Biochemist: What surface does this antibody Fv cover on its target, archease from Pyrococcus furiosus?

The target sequence is: MRQWEHYEHTADIGIRGYGDTLEEAFEAVALALFDVIVNVRKIEKKVEIDIEVEGEDLESLLYSFLEELLYLHDIEGLVFGDFKVKIEQKDGKYILRGKAYGEKFDPEKHEPKEEVKAITYHDMKIERLPDGRWMAQLVPDI

The starting design is: VH: QVQLQESGPGLVKPSETLSLTCTVSGFSISTIMLHWVRQAPGKGLEWLGVIGGGDITHYNTPFTSRLTISVDTSKNQFSLKLSSVTAADTAVYYCARRKTASLGHWGQGTLVTVSS VL: EIVLTQSPDFQSVTPKEKVTITCRASQSVRNYLHWYQQKPDQSPKLLIKHASTLASGIPSRFSGSGSGTDFTLTINSLEAEDAATYYCQQSYSYPKTFGQGTKLEIK

Predicted complex (target, then binder):
């Protein structure tokens, strides 16, 4: 089951996601990202956008995934409230494919919170926990 | 495998409306952010606009009063209409799909000539 | 709007030589700068995305570098098939814009 939270890291806000699979953990941290930006529970799933990113390792894959979502928010004016992705290895690289679900950003509906300026590798971790869940986290630049 | 195919009339008279379609195969049209780009003979590439999730559109500044980009999901097509054309609108018109902020898939283009 | 200025406009080059094309943005586009190759009578083809990431199927003799306002496309040992026009394009802000193009010709 996907779960996500914010955590405190010095004076910054960290985002963390949990899931039964690696994919679910990635989806959960993406939900945490949008809940930094807006109230993620206010986002309706009116449109879906294809997502495809790659990375040389899981950390760069997570970076590329979240950076693509941030681009779609900052430049294309979208907010996302759900994700369904698959991660596969091919030719020594990781590929993430899936869909992001959301709608046009509406500040009066979505209750803006913080501006995220960039995705970073700061405090990034992707781990299998002792309880068998996957966890992914990082500190974005606010 | 995404395939994009532009189609429309090859000749349009001055002052009339240029109307083009871009037919998509290999993907659901509702999940695509589609750009239109044109290239006058012997000239560079000129970005016209984009349509994507929901009703989000953006048009290049010189075209905001003349350009309409739309989608028809029942026909799996995107459309471009450019009104009040002149000879300066003679160009090859491309549709292109966004992939990771770049334009990764392009149609083959269709030439539109504006002439009496 | 962000203006992209390429240099040179035209270059005649001997095979096997290294070729460098530059693109300068009028303001920062971070790494949202992409390179396209266009051969005569063909559609543009993506070469480099995000300043330095090689697109799928593109030969390793192509590379890109830069960030912010100054970007470079390098062809490290020119092949005859590389004769084309090359465009940079920014996706950082609307309107999206292209550079004016650089035409490469083989001597």
């Amino acid at each position: 089951m996907r779960q996500w939270e914010h955590y405190e890291h010095t004076a910054d806000i960290g985002i963390r996601g949990y899931g039964d699979t690696l994919e679910e953990a990635f989806e959960a941290v993406a939900l945490a990202l949008f809940d930094v930006i807006v109230n993620v529970r206010k986002i309706e799933k009116k449109v879906e956008i294809d997502i495809e990113v790659e990375g040389e390792d899981l950390e760069s894959l997570l970076y590329s995934f979240l950076e693509e979502l941030l681009y779609l928010h900052d430049i294309e004016g979208l907010v996302f409230g759900d994700f369904k992705v698959k991660i596969e290895q091919k030719d020594g690289k990781y590929i993430l494919r899936g869909k992001a679900y959301g709608e046009k950003f509406d500040p009066e509906k979505h209750e803006p919170k913080e501006e995220v300026k960039a995705i970073t590798y700061h405090d990034m971790k992707i781990e299998r926990l002792p309880d068998g869940r996957w966890m992914a986290q990082l500190v974005p630049d606010i | 495998q995404v395939q994009l195919q532009e189609s429309g009339p090859g000749l349009v008279k001055p002052s009339e409306t240029l109307s083009l379609t871009c037919t998509v195969s290999g993907f659901s049209i509702s999940t695509i952010m589609l750009h239109w780009v044109r290239q006058a003979p012997g000239k560079g590439l000129e970005w016209l606009g984009v349509i994507g999730g929901g009703d989000i559109t953006h048009y290049n500044t010189p075209f905001t009063s003349r350009l309409t980009i739309s989608v028809d999901t029942s026909k799996n097509q995107f459309s471009l209409k450019l009104s009040s054309v002149t000879a300066a609108d003679t160009a090859v018109y491309y549709c292109a799909r966004r992939k990771t902020a770049s334009l990764g898939h392009w149609g083959q283009g269709t030439l539109v000539t504006v002439s009496s | 709007e962000i203006v992209l200025t390429q240099s040179p406009d035209f270059q005649s080059v001997t095979p096997k030589e290294k070729v460098t094309i530059t693109c300068r943005a009028s303001q920062s586009v971070r790494n949202y700068l992409h390179w396209y190759q266009q051969k005569p009578d063909q559609s543009p083809k993506l070469l480099i995305k995000h300043a330095s990431t090689l697109a799928s199927g593109i030969p390793s003799r192509f590379s890109g570098s830069g960030s912010g306002t100054d970007f470079t496309l390098t062809i490290n040992s020119l092949e005859a098939e590389d004769a084309a026009t090359y465009y940079c394009q920014q996706s950082y802000s609307y309107p999206k814009t292209f550079g004016q193009g650089t035409k490469l010709e083989i001597k």

Structural biologist: It covers a largely acidic patch, where a strand carrying Asp50 and Glu52 lies beside a helix presenting Glu67, Glu68, Tyr71, Ile75 and Glu76. All structures and binding changes here are computed, not measured. Numbering runs sequentially along each chain, and binder residues are marked VH or VL. Each variant is made from and compared with the reference, the best design so far.

Biochemist: How does VL Y94R, in CDR-L3, change affinity for the target?

Structural biologist: It probably lowers it a great deal, by prediction. The tyrosine rests against target Ile75 and Glu76 and hydrogen-bonds to the latter. Arginine might seem a natural partner for glutamate, but this variant has no reliably modelled complex. The tyrosine stays.

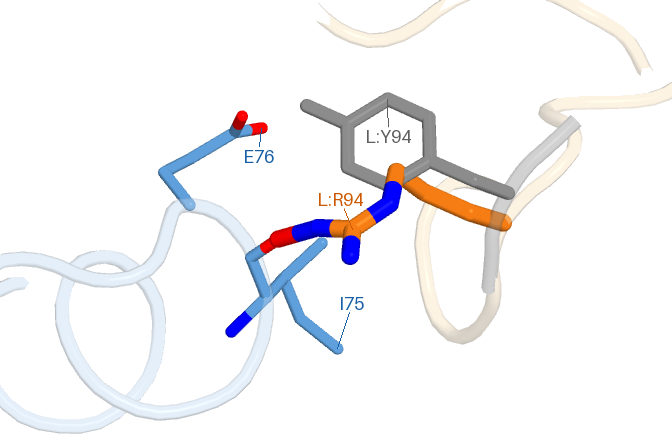
VL Y94R beside target Ile75 and Glu76, with the old side chain gray, the new one orange and target residues blue. Only one of the repeated predictions is pictured each time, with dashes for its possible hydrogen bonds; some don't hold up in repeat predictions, and the text doesn't count them.

Biochemist: Does VH G54L, in CDR-H2, favour or disfavour binding?

Structural biologist: It is predicted to do neither. Glycine only grazes target Val47, while leucine lies against Lys46 and Val47, and other VH residues gain packing too. These contacts may be too exposed to add much, and the edit is not kept.

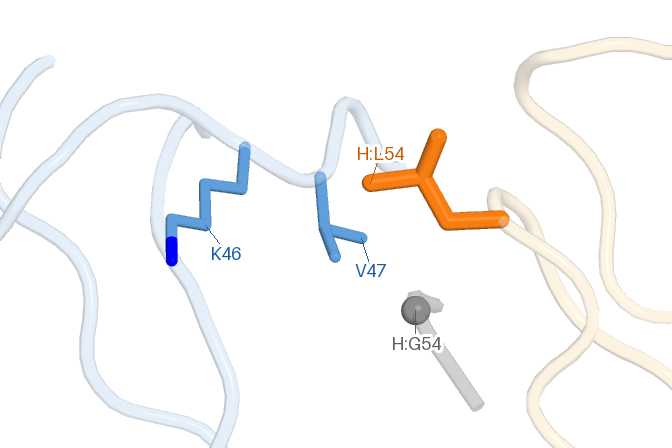
VH G54L with target Lys46 and Val47.

Biochemist: Is complex formation favoured or disfavoured by VH I56E, in the same loop?

Structural biologist: Disfavoured, in the prediction. Isoleucine sits against target Leu78 and Lys104. The glutamate variant cannot be placed with confidence, so I can only infer that a charge suits the surface around Leu78 poorly, despite the nearby lysine. Isoleucine stays.

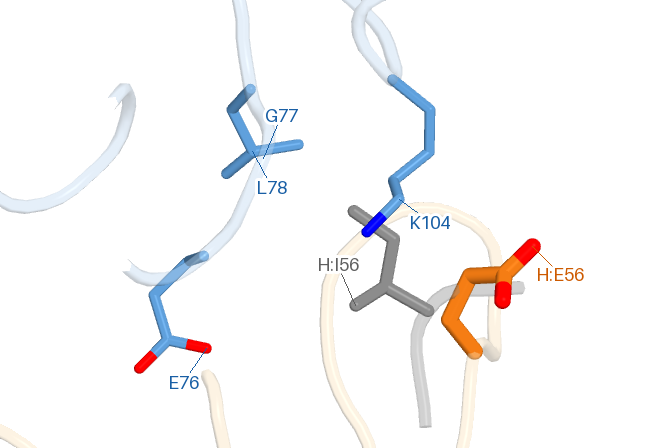
VH I56E with target Glu76, Leu78 and Lys104.

Biochemist: Is binding increased, decreased or unchanged by VH R98A, in CDR-H3?

Structural biologist: Predicted binding is sharply decreased. Arginine forms a salt bridge with target Glu68, and with alanine no dependable binding arrangement emerges. Alanine has neither the charge nor the reach, which plausibly explains the loss. The reference stands.

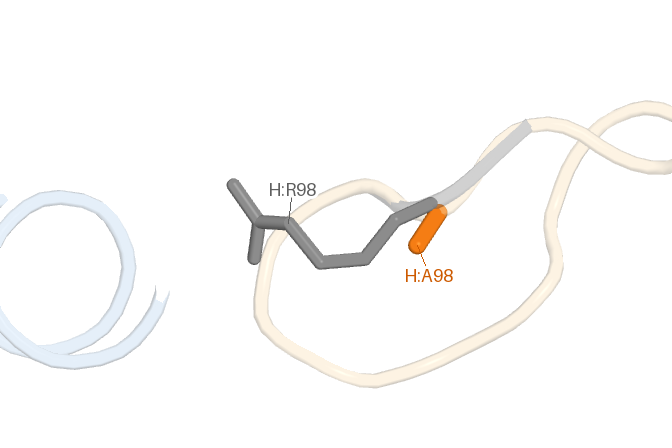
VH R98A, with the old binder laid onto the new pose.

Biochemist: How do VH T31N, in CDR-H1, and VL Y94Q together change affinity?

Structural biologist: They probably leave it about unchanged, as modelled. Asparagine keeps the backbone hydrogen bond to target Asp50, but trades threonine's additional bond to Asp50 for one to Glu48. Glutamine still touches target Ile75 and hydrogen-bonds to Glu76. Elsewhere, contacts with target Glu52, Glu54 and Tyr71 are lost. A ring may be dispensable at VL 94, though the edits could offset each other. Neither is kept.

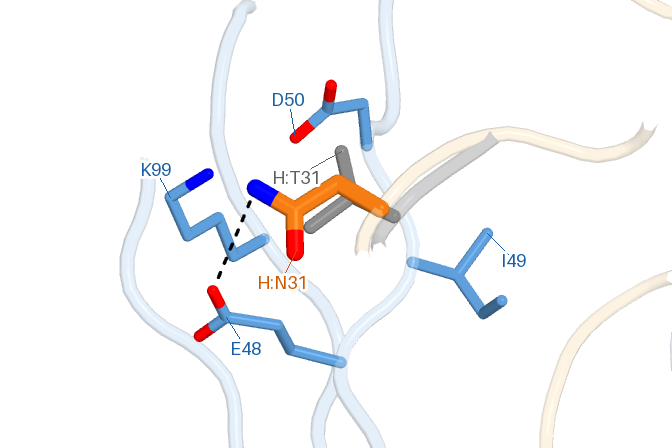
VH T31N with target Glu48, Ile49, Asp50 and Lys99.

Biochemist: Does VH M33F, in CDR-H1, favour or disfavour binding?

Structural biologist: It strongly favours predicted binding. Methionine leans on target Glu76, whereas phenylalanine also reaches Ile49 and Leu72. The broad, rigid ring appears to fill a hydrophobic spot between strand and helix. VH Asp55 gains a backbone hydrogen bond to target Lys104 and VH Ile56 meets Glu76, although VL Lys49 loses its salt bridge to Glu54. This variant becomes the reference.

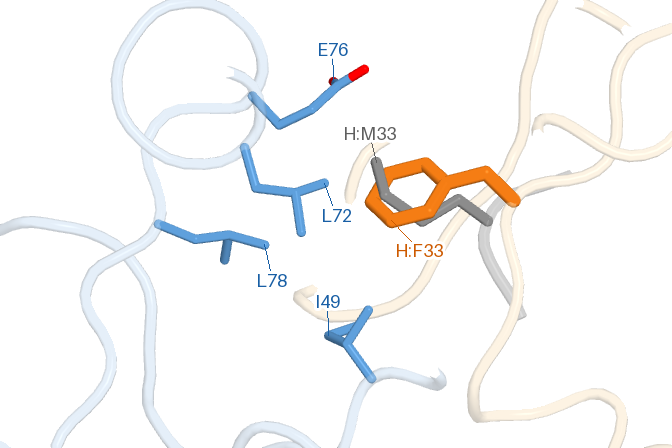
VH M33F with target Ile49, Leu72, Glu76 and Leu78.

Biochemist: Is complex formation favoured or disfavoured by VL H50R, in CDR-L2?

Structural biologist: Neither, by computation. Histidine has no consistent target contact, while arginine forms salt bridges with target Glu67 and Glu68. However, VH Arg98 comes off target Tyr71. That loss, or the cost of stripping water from the charges, may cancel the gain. Histidine stays.

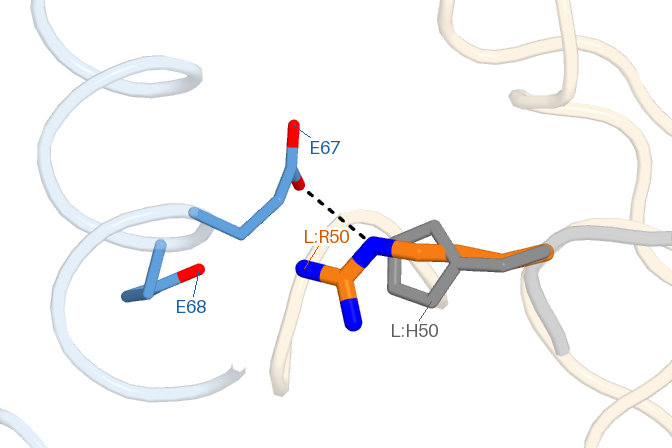
VL H50R with target Glu67 and Glu68.

Biochemist: How would you classify the effect of VH F27D, in CDR-H1?

Structural biologist: Expected binding is essentially unchanged. In this reference phenylalanine only brushes target Asp50. Aspartate puts a like charge near it, and hydrogen bonds to target Lys104 and Lys117 disappear elsewhere. The contacts don't explain why this is tolerated. The edit is not carried forward.

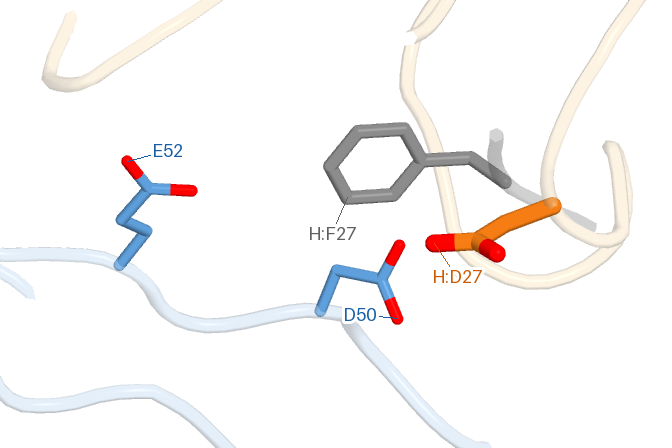
VH F27D with target Asp50 and Glu52.

Biochemist: How does pairing VH I32H, in CDR-H1, with VH K99T, in CDR-H3, change affinity?

Structural biologist: It probably raises it, according to the prediction. Histidine settles against target Asp50, which isoleucine hardly reaches. Threonine gives up lysine's packing and salt bridge with target Glu52, but neighbouring VH Thr100 gains a hydrogen bond to that residue's backbone. VH Phe33 loses target Ile49, and VH Asp55 its bond to Lys104. Neither edit can be credited alone, and both enter the reference.

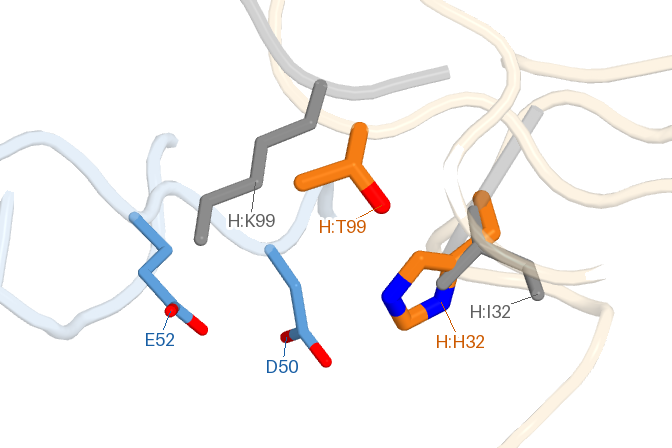
VH I32H and VH K99T with target Asp50 and Glu52.

Biochemist: Does VH H32N, at that same CDR-H1 position, favour or disfavour binding?

Structural biologist: It slightly favours modelled binding. Asparagine stays against target Asp50 and adds a hydrogen bond, so its small amide may suit the carboxylate better. VH Phe33 regains target Ile49, while VH Thr100 loses its bond to the Glu52 backbone. This is the new reference.

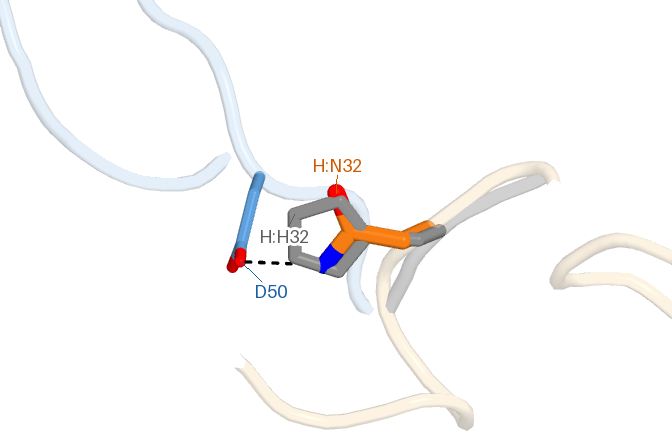
VH H32N with target Asp50.

Biochemist: Is complex formation favoured or disfavoured by VH R98M, in CDR-H3?

Structural biologist: It is predicted to be disfavoured. Here arginine both pairs with target Glu68 and lies against Tyr71. Methionine loses the salt bridge and scarcely meets the ring, and VL Ser91 loses its backbone bond to Tyr71. New contacts with target Val53, Glu67 and Ile75 apparently don't compensate. Taken with alanine, this suggests that length without charge is not enough. Arginine stays.

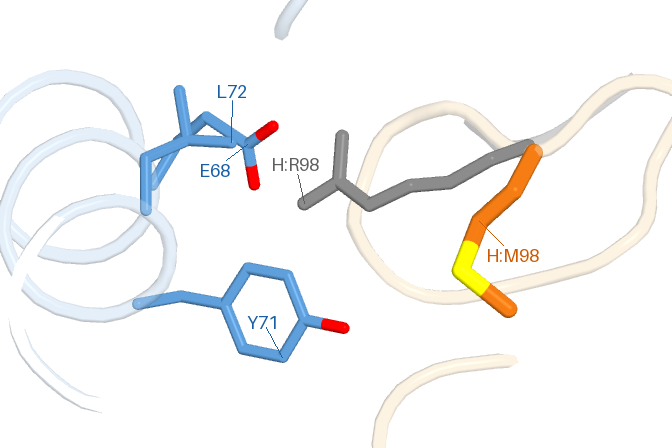
VH R98M with target Glu68, Tyr71 and Leu72.

Biochemist: Is binding increased, decreased or unchanged by VH H58R, in CDR-H2?

Structural biologist: About unchanged, as computed. Histidine skims target Glu76, and arginine only skims Ile75 and Glu76, with no salt bridge. VH Asn32 also loses its packing against target Asp50. The reference holds.

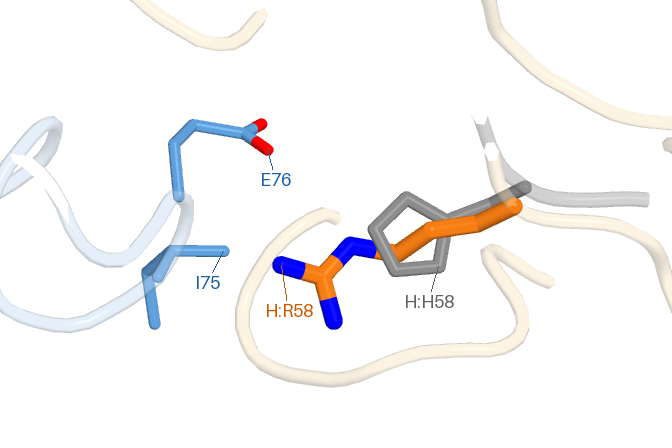
VH H58R with target Ile75 and Glu76.

Biochemist: How does VH H58R combined with VH G54A, in the same loop, change affinity?

Structural biologist: Predicted affinity probably stays where it is. Alanine firms up glycine's faint contacts with target Val47 and Lys104, and its backbone hydrogen-bonds to Lys104. This time arginine does form a salt bridge with target Glu76. These positions seem to gain contacts without gaining much stability, and neither edit is kept.

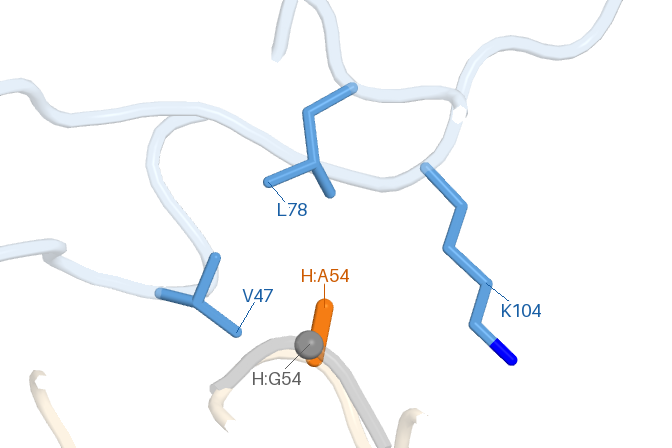
VH G54A with target Val47, Leu78 and Lys104.

Biochemist: Does VH D55I, also in CDR-H2, favour or disfavour binding?

Structural biologist: It is expected to do neither. Aspartate makes only glancing contact with target Lys104, while isoleucine rests on Val47. VL Arg30 gains a salt bridge to target Glu67, but VH Asn32 and VH Ile56 lose packing against Asp50 and Glu76, respectively. It looks like an even trade, and aspartate stays.

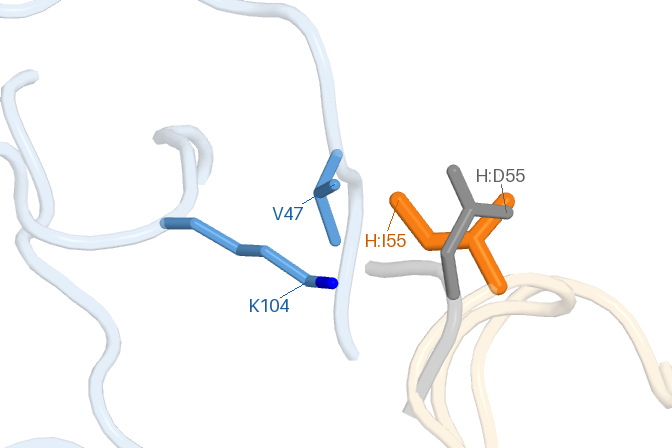
VH D55I with target Val47 and Lys104.

Biochemist: Is complex formation favoured or disfavoured by VH A101K, in CDR-H3?

Structural biologist: Neither; modelled formation is about the same. Lysine preserves alanine's contact with target Tyr71 and adds salt bridges to Glu67 and Glu68, while VH Thr100 regains its bond to the Glu52 backbone. Immobilising and desolvating a flexible lysine may cost what those bonds return. Alanine stays.

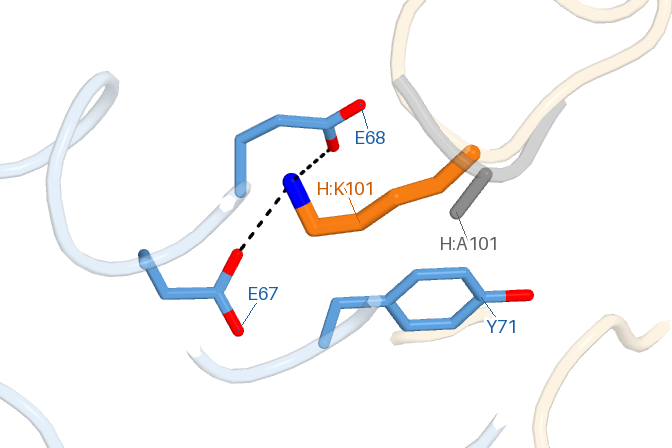
VH A101K with target Glu67, Glu68 and Tyr71.

Biochemist: How would you classify the effect of VL Y92N, in CDR-L3?

Structural biologist: Computed binding is roughly unchanged. Both side chains only graze target Ile75, so the position seems peripheral, although VL Tyr94 gains packing against Ile75. The edit is left out.

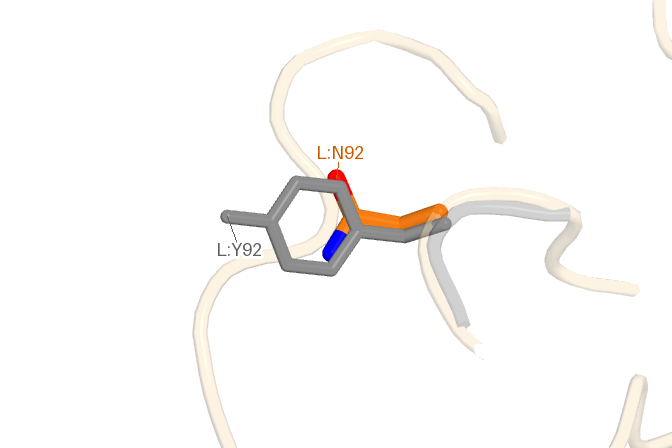
Close-up of VL Y92N.

Biochemist: Which design ranks best overall?

Structural biologist: The one carrying VH I32N, M33F and K99T, with VL unchanged. It is predicted to bind far better than the start, with a confidently modelled interface.

Its sequence is: VH: QVQLQESGPGLVKPSETLSLTCTVSGFSISTNFLHWVRQAPGKGLEWLGVIGGGDITHYNTPFTSRLTISVDTSKNQFSLKLSSVTAADTAVYYCARRTTASLGHWGQGTLVTVSS VL: EIVLTQSPDFQSVTPKEKVTITCRASQSVRNYLHWYQQKPDQSPKLLIKHASTLASGIPSRFSGSGSGTDFTLTINSLEAEDAATYYCQQSYSYPKTFGQGTKLEIK

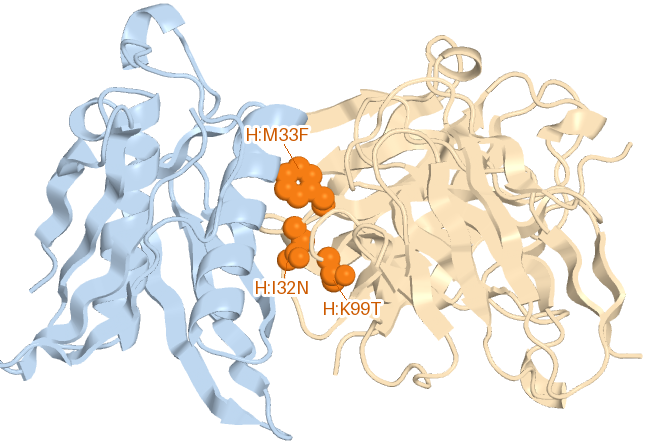
The whole final complex, with the target pale blue, the binder pale orange and the side chains that differ from the start as orange spheres.

Biochemist: So what does this target want from a binder?

Structural biologist: The predictions favour phenylalanine at VH 33, against target Ile49, Leu72 and Glu76, and arginine at VH 98, pairing with Glu68 and lying against Tyr71. Along the strand, they favour small polar side chains at VH 31 and 32 that hydrogen-bond to target Asp50, supported by backbone pairing. VH 56 suits a hydrophobic residue against target Leu78, and VL 94 a neutral hydrogen-bond donor to Glu76, tyrosine or possibly glutamine. VH Ala101 and VL Tyr32, Ser91 and Lys96 surround target Tyr71, though no variant probes those VL positions.

The predictions argue against alanine or methionine at VH 98, glutamate at VH 56 and arginine at VL 94. Acidic as this surface is, extra positive charge at VL 50, VH 58 or VH 101 brings no clear predicted gain, and neither does more hydrophobic bulk at VH 54 or 55. What they favour is filling the hydrophobic spot between strand and helix while preserving the polar contacts around it.